# Designing a minibinder against a DUF4258 protein

The target is a DUF4258 domain-containing protein from Chlorobiaceae.

Target sequence: MLILTRHCKEMLEQRNIVETLVYSAVEKPDKVENHDDGTRHYLKKIDNNNKWLRIIVNVQEDPNKAVTAFFDRRLRKKV

Starting binder sequence: MSEEEEEEELEPMMTLLGLILDNDGKPNPKKFEIFMKRVEESHNVSDSIKKIAKKIKKYYDQGVPTEVIKTLMKKLFDLILKLYEEQ

Backbone model:
């Protein structure tokens, strides 16, 4: 079960990122990165404009908490 | 600095702020110290971002109410995210 923090929800609204997209990206990611800071990053390629959505999740807590999400410029440039 | 190096410095800052703001109480001192160190050592954040971070640390050390500290941290997060997402 994934929880979005209040800060994360406010940021998604400000950036016009739909919350259901975040949940689906974590459920069916295209790429997963485990980071040494206790976070896991889920990446989902968004069909239009070859964009990648990055979701940063604190996995040291149960339930896991998504603390931020944004479109990742670095992956766009690799194609 | 390349965009790749800039993003490698900025993403950890955003992650730490997100973790700090997740806490309902006073910002965790250890995480805040790590965040301040990353800002101070960064070559990719503007002087204005560094000044805001130093102001937050000054207020935090002076015992300014937590609500004020977190409001300033949210503004700082927005500035760093905007920098990360530009171009």
């Amino acid at each position: 079960m994934l929880i979005l923090t209040r800060h994360c929800k406010e940021m998604l609204e400000q950036r016009n990122i739909v919350e259901t997209l975040v949940y689906s990206a974590v459920e069916k990611p295209d790429k997963v990165e485990n980071h040494d800071d206790g976070t896991r990053h889920y990446l989902k390629k968004i069909d239009n404009n070859n964009k990648w959505l990055r979701i940063i999740v604190n996995v040291q807590e149960d339930p896991n908490k998504a603390v931020t999400a944004f479109f990742d410029r670095r992956l766009r440039k690799k194609v | 600095m390349s965009e790749e190096e800039e993003e490698e410095e900025l993403e950890p800052m955003m992650t730490l702020l997100g973790l700090i703001l997740d806490n309902d109480g006073k910002p965790n001192p250890k995480k805040f110290e790590i965040f301040m160190k990353r800002v101070e050592e960064s070559h990719n954040v503007s002087d204005s971002i560094k000044k805001i971070a130093k102001k937050i640390k000054k207020y935090y050390d002076q015992g300014v109410p937590t609500e004020v500290i977190k409001t300033l941290m949210k503004k700082l997060f927005d500035l760093i995210l905007k920098l990360y997402e530009e171009q």

Nothing here was measured in a laboratory: every structure and every effect on binding is a computed prediction.

## The surface around target His7 and Phe70

Trial 1 makes two replacements in the binder's fourth helix, Phe77→Val and Glu85→Ser. Phe77 rests against target His7 and Met11, while Glu85 forms a salt bridge with target Arg15. For this binder, the pair is predicted to hinder binding severely, so the starting design remains the current lead. The variant cannot be placed reliably on the target. Valine probably leaves a gap where the ring was, and serine has no charge to offer the arginine, but the two effects cannot be separated.

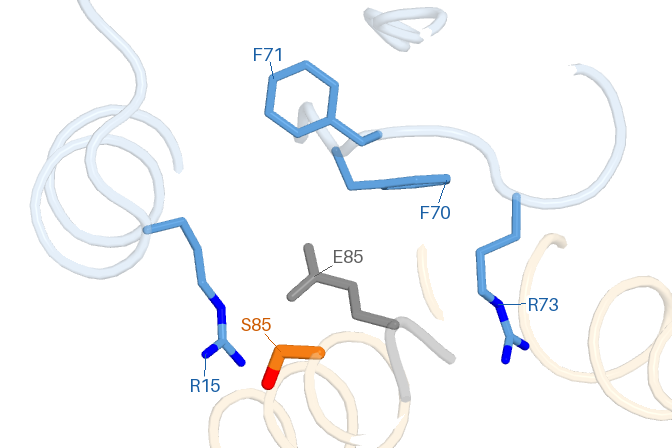
Glu85→Ser, with the variant laid onto the earlier design's pose, showing the old side chain in gray, the new one in orange, and target Arg15, Phe70, Phe71 and Arg73 in blue. Throughout, dashed lines are the polar contacts of just the one model drawn; a bond that most other predictions lack is treated as absent in the text.

Trial 2 combines Gly18→Ala in the first helix with Leu81→Glu in the fourth. Gly18 only grazes target His7 and Val67, whereas Leu81 nestles among target Met11, Arg15 and Phe70. For this variant, predicted affinity falls far below that of the current lead, and no dependable binding mode emerges. The likelier cause is the glutamate, since a charge is costly to strip of water and set against methionine and phenylalanine.

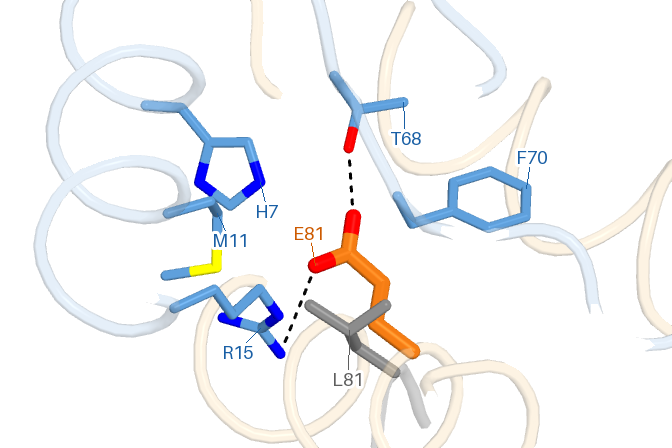
Leu81→Glu beside target His7, Met11, Arg15, Thr68 and Phe70.

Trial 3 tries Glu7→Lys in the first helix and Asp78→Met in the fourth. Glu7 lies against target Arg74 and makes a salt bridge with it, and Asp78 brushes target Gln14 and Arg15. Following these replacements, the modelled complex is about equally stable, and neither is kept. Lys7 still leans on target Arg74, while binder Glu11 takes over the salt bridge, which may explain why the charge reversal is tolerated. Met78 makes only glancing contact with target Met11, Gln14 and Arg15.

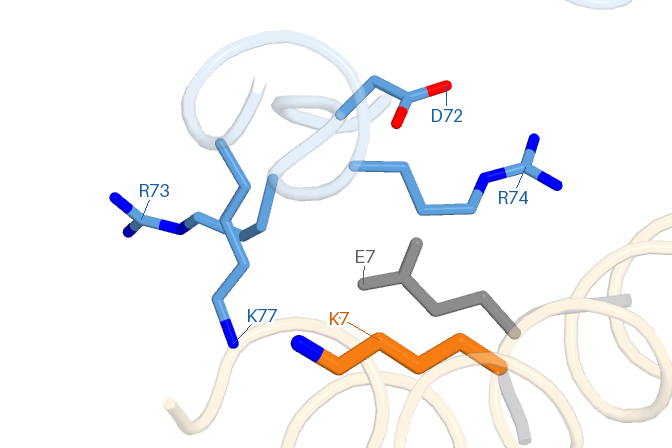
Glu7→Lys near target Asp72, Arg73, Arg74 and Lys77.

## The first helix and the target's strands

Trial 4 introduces Gly18→Tyr and Leu19→Tyr. Gly18 is just within reach of target His7 and Val67, and Leu19 sits against target Asn58. Binding is predicted to be much weaker than for the current lead. The variant has no trustworthy docked structure, but a plausible reading is that adjacent aromatic rings need more room than exists between this helix and the target's strands.

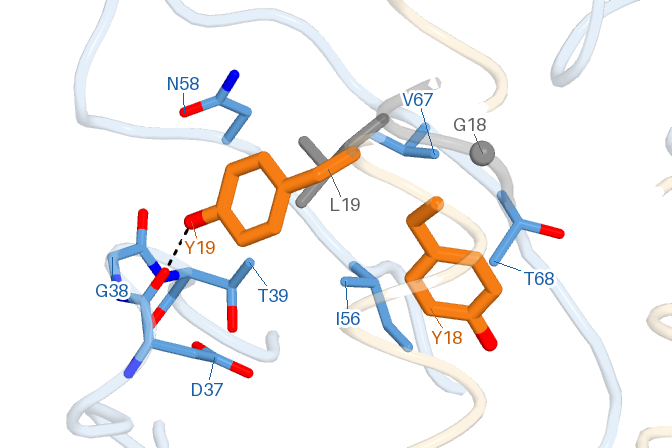
Gly18→Tyr and Leu19→Tyr with target residues including Thr39, Ile56, Asn58, Val67 and Thr68.

Trial 5 pairs Asp22→Gln in the first helix with Asp24→Pro in the following loop. Asp22 touches target Thr5 and forms a salt bridge with target Lys65, but it also lies near the negative charge of target Glu61. Asp24 has no consistent partner on the target. For this binder, the pair is predicted to help binding, and the variant becomes the current lead.

Gln22 contacts target Thr5 and Val67 and hydrogen-bonds to target Asn58 and Glu61. A neutral amide can donate a hydrogen bond to the carboxylate that aspartate repels, which may be worth more than the lost salt bridge. Pro24 stays clear of the target, though it could contribute by stiffening the loop. Elsewhere, binder Lys70 now sits near the like charge of target Arg6.

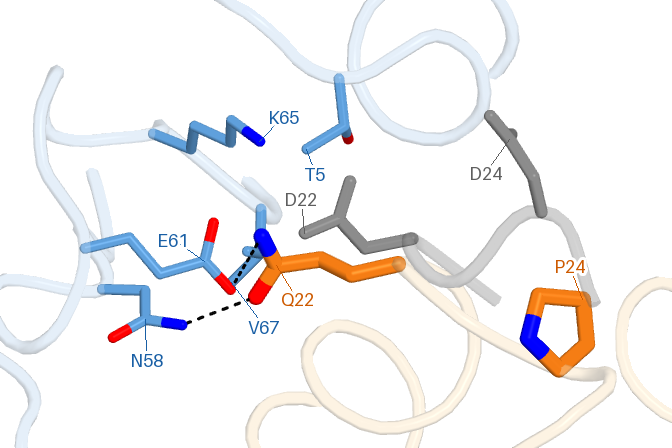
Asp22→Gln and Asp24→Pro, shown with target Thr5, Asn58, Glu61, Lys65 and Val67.

Trial 6 makes Glu7→Asp and Leu19→His. In the current lead, Glu7 is close to the similarly charged target Asp72, and Leu19 fits against target Thr39, Asn58 and Val67. The variant's expected affinity drops steeply, and its position on the target is uncertain. Histidine, like tyrosine before it, puts a flat, more polar ring in place of a branched aliphatic side chain. That suggests the site prefers leucine, although neither ring is tested alone.

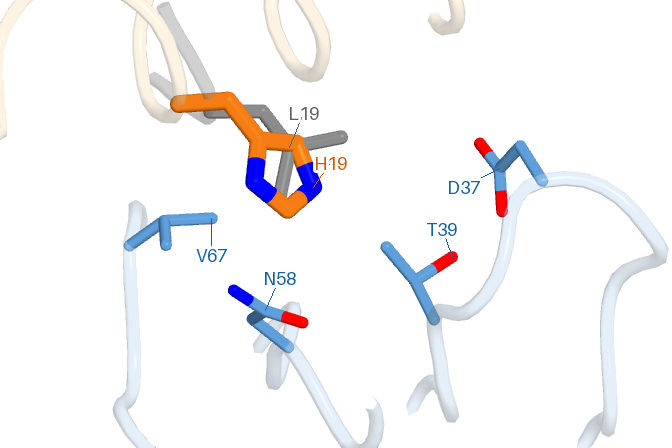
Leu19→His facing target Asp37, Thr39, Asn58 and Val67.

## The binder's C-terminus and target Arg73

Trial 7 combines Lys31→Asn in the second helix with Gln87→Leu at the end of the chain. Lys31 skims target Asp37 and Gln60, and Gln87 lightly touches target Arg73. Following these replacements, the complex is predicted to be less stable, so both are dropped. Asn31 has no lasting target contact, and Leu87 makes a backbone hydrogen bond to target Arg73. Binder Gln22 gains a hydrogen bond to the backbone of target Ala66 but loses its hold on target Glu61 and Val67, a rearrangement that may account for the decline.

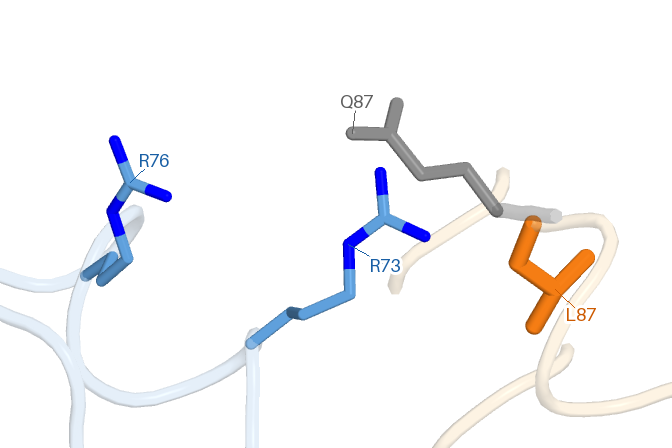
Gln87→Leu next to target Arg73 and Arg76.

Trial 8 tries Glu85→Ser with Glu86→Leu. Glu85 has a salt bridge to target Arg15 and a backbone hydrogen bond to target Arg73, which Glu86 scarcely reaches. The prediction is weakened binding relative to the current lead. Leu86 now supplies a backbone hydrogen bond to target Arg73, while Ser85 merely brushes that residue. Nothing replaces the salt bridge, making its loss the probable cause.

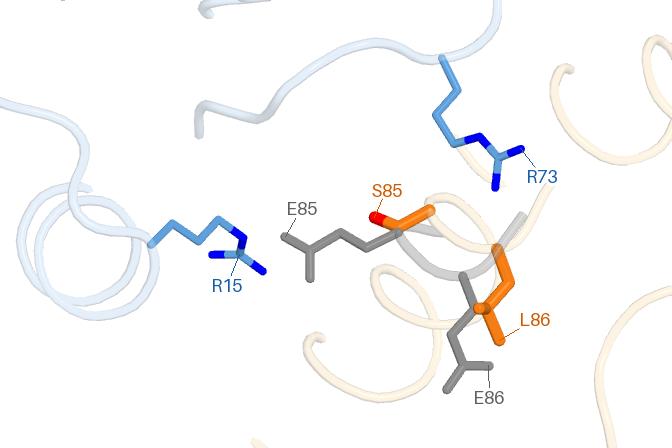
Glu85→Ser and Glu86→Leu alongside target Arg15 and Arg73.

## The target's sheet and the helix bearing Arg6

Trial 9 places Glu11→Leu and Gly18→Ala in the first helix. Glu11 lies against target Phe70, and Gly18 has only faint contact with target His7 and Val67. For this variant, computed affinity rises, and both replacements pass into the current lead.

Leu11 settles against target His41 and Arg54, Ala18 meets target Val67 and Thr68, and binder Thr15 gains contact with target Thr39. Both new residues favor a helix and add nonpolar surface toward the sheet, so either could be responsible. The result also points to Leu81→Glu as the main problem in trial 2, which shares Gly18→Ala. A replacement from a losing pair can thus still belong in a better design.

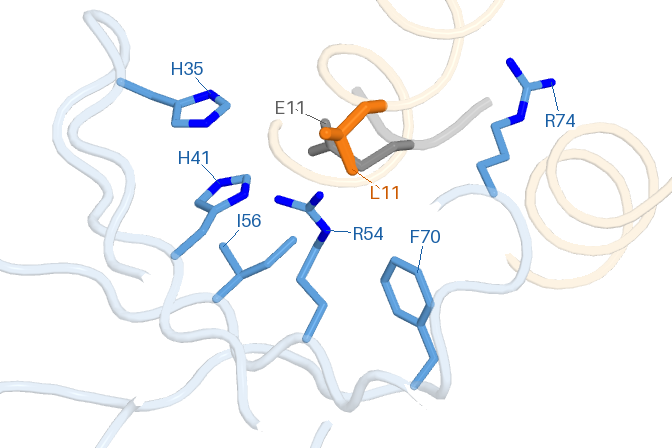
Glu11→Leu among target His35, His41, Arg54, Ile56, Phe70 and Arg74.

Trial 10 makes Tyr60→His in the third helix and Lys70→Arg in the fourth. Tyr60 does not engage the target, and Lys70 lies near the positive charge of target Arg6. For this binder, the pair is expected to help binding, and it is carried forward in the current lead.

Arg70 remains near that like charge, but it now rests against target Arg6 and forms a salt bridge with target Glu10. Binder Glu67 also gains a salt bridge to target Arg6. Arginine's broad, flat end group may help organize this network of alternating charges. His60 has no regular target contact, so Arg70 is the more obvious explanation, though the trial does not isolate it.

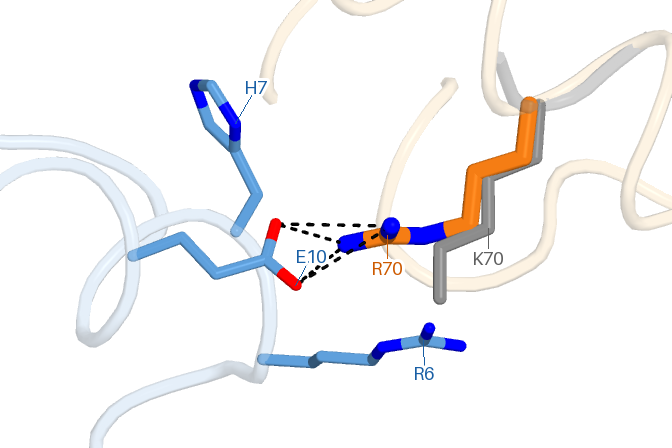
Lys70→Arg opposite target Arg6, His7 and Glu10.

Trial 11 combines Leu21→Met in the first helix with Glu67→Ser in the fourth. Leu21 leans on target His7, and Glu67 pairs with target Arg6. Following these replacements, the predicted stability of the complex is about the same, and the current lead stands. Met21 keeps the contact with target His7, whereas Ser67 lets go of the target. Binder Lys74 trades its salt bridge with target Glu10 for a hydrogen bond to target Gln14, and binder Glu7 gains a backbone hydrogen bond to target Arg74. The lost salt bridges may be dispensable, or the new interactions may offset them.

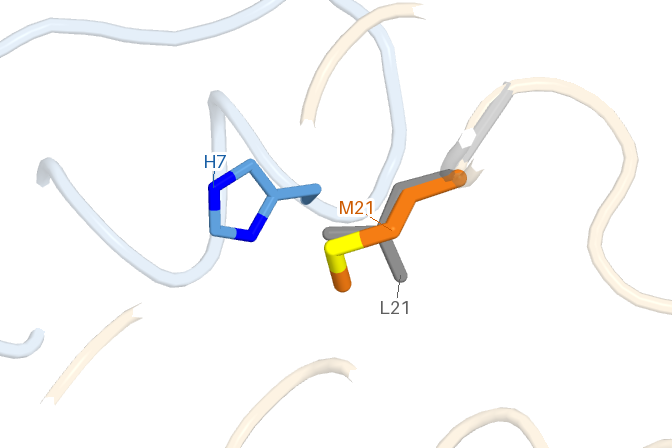
Leu21→Met against target His7.

## The charged edges and neighboring packing sites

Trial 12 introduces Glu3→Thr and Gln22→Arg in the first helix. Glu3 grazes target Arg74, while Gln22 touches target Thr5 and Val67 and hydrogen-bonds to target Asn58 and Glu61. Predicted binding is greatly weakened relative to the current lead. Thr3 makes no steady contact. Arg22 keeps the packing and forms a salt bridge with target Glu61, but the amide's hydrogen bonds are gone, and binder Arg70 no longer rests on target Arg6. With target Lys65 also nearby, this site may suit a neutral side chain better than either charge.

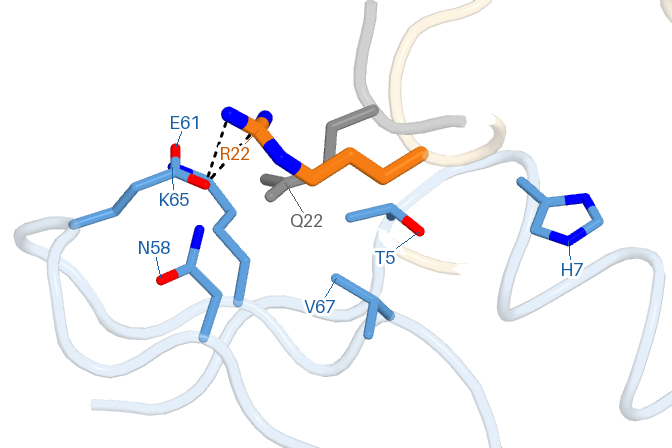
Gln22→Arg amid target Thr5, His7, Asn58, Glu61, Lys65 and Val67.

Trial 13 tries Glu6→Lys and Glu7→Ser. Glu7 lies along target Arg74, which Glu6 only just reaches. The variant's modelled affinity stays roughly level, and it is not adopted. Lys6 has no persistent target contact, Ser7 hydrogen-bonds to target Arg74, and binder Tyr84 loses its backbone hydrogen bond to that arginine. Gain and loss may cancel at what appears to be a tolerant edge.

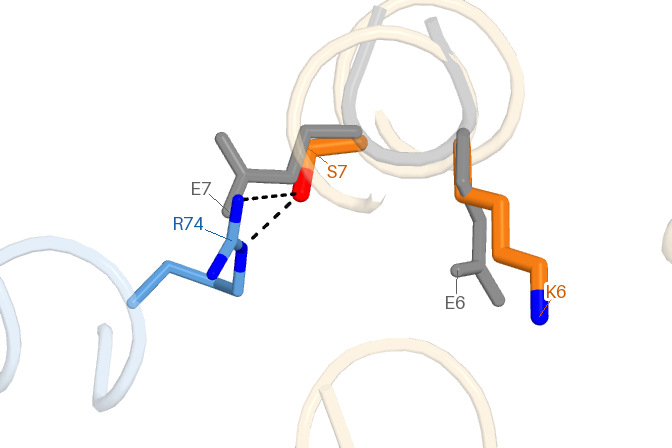
Glu6→Lys and Glu7→Ser near target Arg74.

Trial 14 pairs Lys31→Glu with Glu85→Gln. Lys31 brushes target Asp37 and Gln60. In the current lead, Glu85 forms salt bridges with target Arg15 and Arg73 and lies against the latter. For this binder, the pair is predicted to hinder binding.

Glu31 finds no partner. Gln85 stays against target Arg73 and hydrogen-bonds to the backbone of target Phe71 and Arg73, but cannot form salt bridges. Since glutamine is nearly the size of glutamate, charge seems to matter here. The cost may be shared, however, because binder Leu19 loses contact with target Val67, and binder Gln22 loses its interactions with target Thr5 and Glu61.

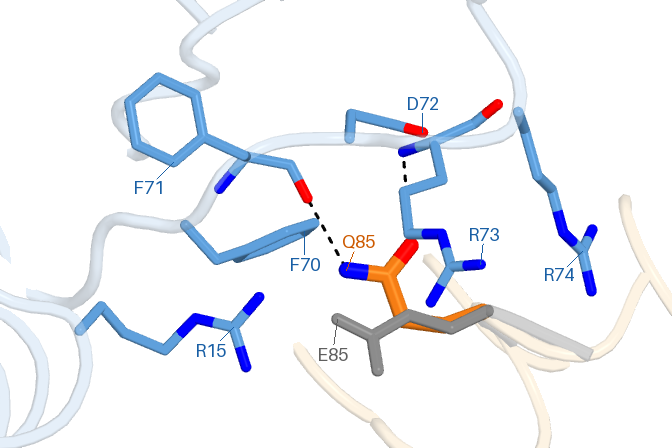
Glu85→Gln with target Arg15 and the stretch from Phe70 to Arg74.

Trial 15 makes Glu6→Gly and Arg70→Leu. Glu6 skims target Arg74, while Arg70 rests on target Arg6 and pairs with target Glu10. Following these replacements, the computed complex is less stable than the current lead's. Neither new residue holds a target contact. Leucine lacks arginine's reach and charge, which probably explains the loss, although glycine could also loosen the first helix.

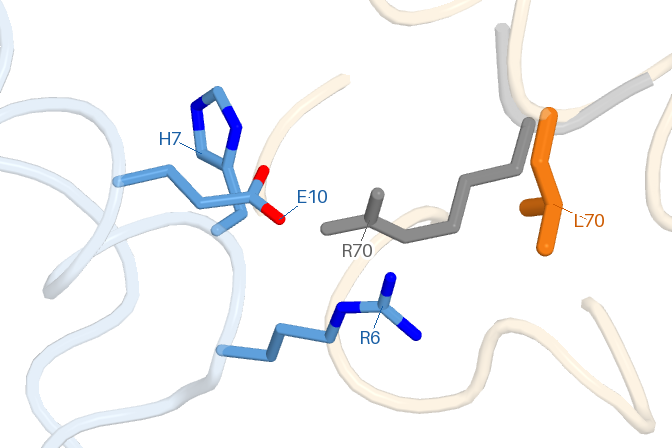
Arg70→Leu across from target Arg6, His7 and Glu10.

Trial 16 combines Glu7→Arg with Glu85→Ala. Glu7 contacts target Arg74, and Glu85 bridges target Arg15 and Arg73. For this variant, predicted affinity falls relative to the current lead. Arg7 stays against target Arg74 and hydrogen-bonds to its backbone, but Ala85 makes only marginal contact with target Phe71 and Arg73. Farther away, binder Gln22 loses its hydrogen bond to target Glu61, and binder Glu67 and Arg70 lose their salt bridge and packing, respectively, with target Arg6. Every variant lacking Glu85 fares worse, which again implicates the missing charge.

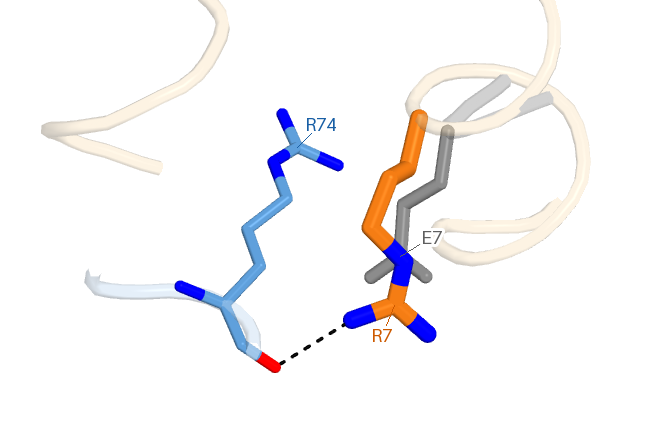
Glu7→Arg beside target Arg74.

Trial 17 tries Leu19→Ala and Glu67→Gln. Leu19 fills the space by target Thr39, Asn58 and Val67, and Glu67 forms a salt bridge with target Arg6. The prediction is much weaker binding than for the current lead. Ala19 hardly reaches target Val67, and Gln67 is disengaged. Because trial 11 loses the same salt bridge with little net effect, the missing leucine is the likelier cause.

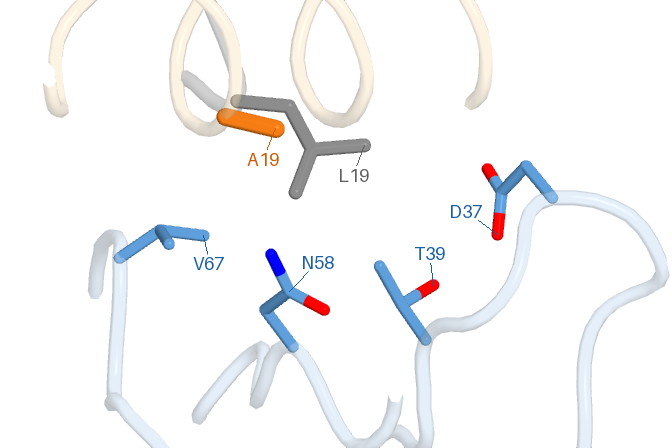
Leu19→Ala over target Asp37, Thr39, Asn58 and Val67.

## The whole interface

The best design is the one from trial 10, which is predicted to bind far better than the start. It carries Glu11→Leu, Gly18→Ala, Asp22→Gln, Asp24→Pro, Tyr60→His and Lys70→Arg.

Final binder sequence: MSEEEEEEELLPMMTLLALILQNPGKPNPKKFEIFMKRVEESHNVSDSIKKIAKKIKKYHDQGVPTEVIRTLMKKLFDLILKLYEEQ

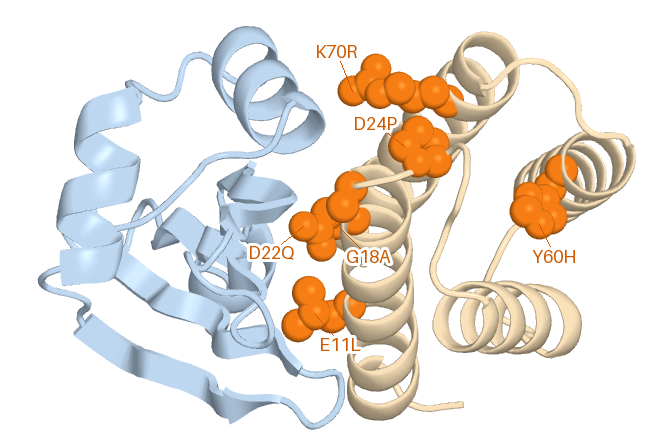
The whole final complex, with the target in pale blue, the binder in pale orange, and side chains that differ from the start as orange spheres.

The predictions favor a closely fitted, largely nonpolar face built from two binder helices. On the first, Leu11, Thr15, a small Ala18 and a branched Leu19 cover the target's strands, while Met14 meets target Phe70 and Leu21 meets target His7. On the fourth, aromatic Phe77 covers target His7, Met11 and Thr68, and Leu81 and Tyr84 rest on target Phe70. Binder Met14, Thr15 and Tyr84 are never varied, so their roles are inferred from contacts alone.

Around this face, the predictions favor a neutral amide at binder position 22 for target Asn58 and Glu61, arginine at 70 for target Arg6 and Glu10, and glutamate at 85 for target Arg15 and Arg73. Binder positions 6, 7, 21, 67 and 78 appear to allow some variation.

The predictions disfavor a bulky residue at binder position 18, a ring or a much shorter side chain at 19, a charge at 22 or 81, a smaller residue at 77, and removal of the charge at 70 or 85. Since every trial changes two residues, each preference is an inference from paired replacements.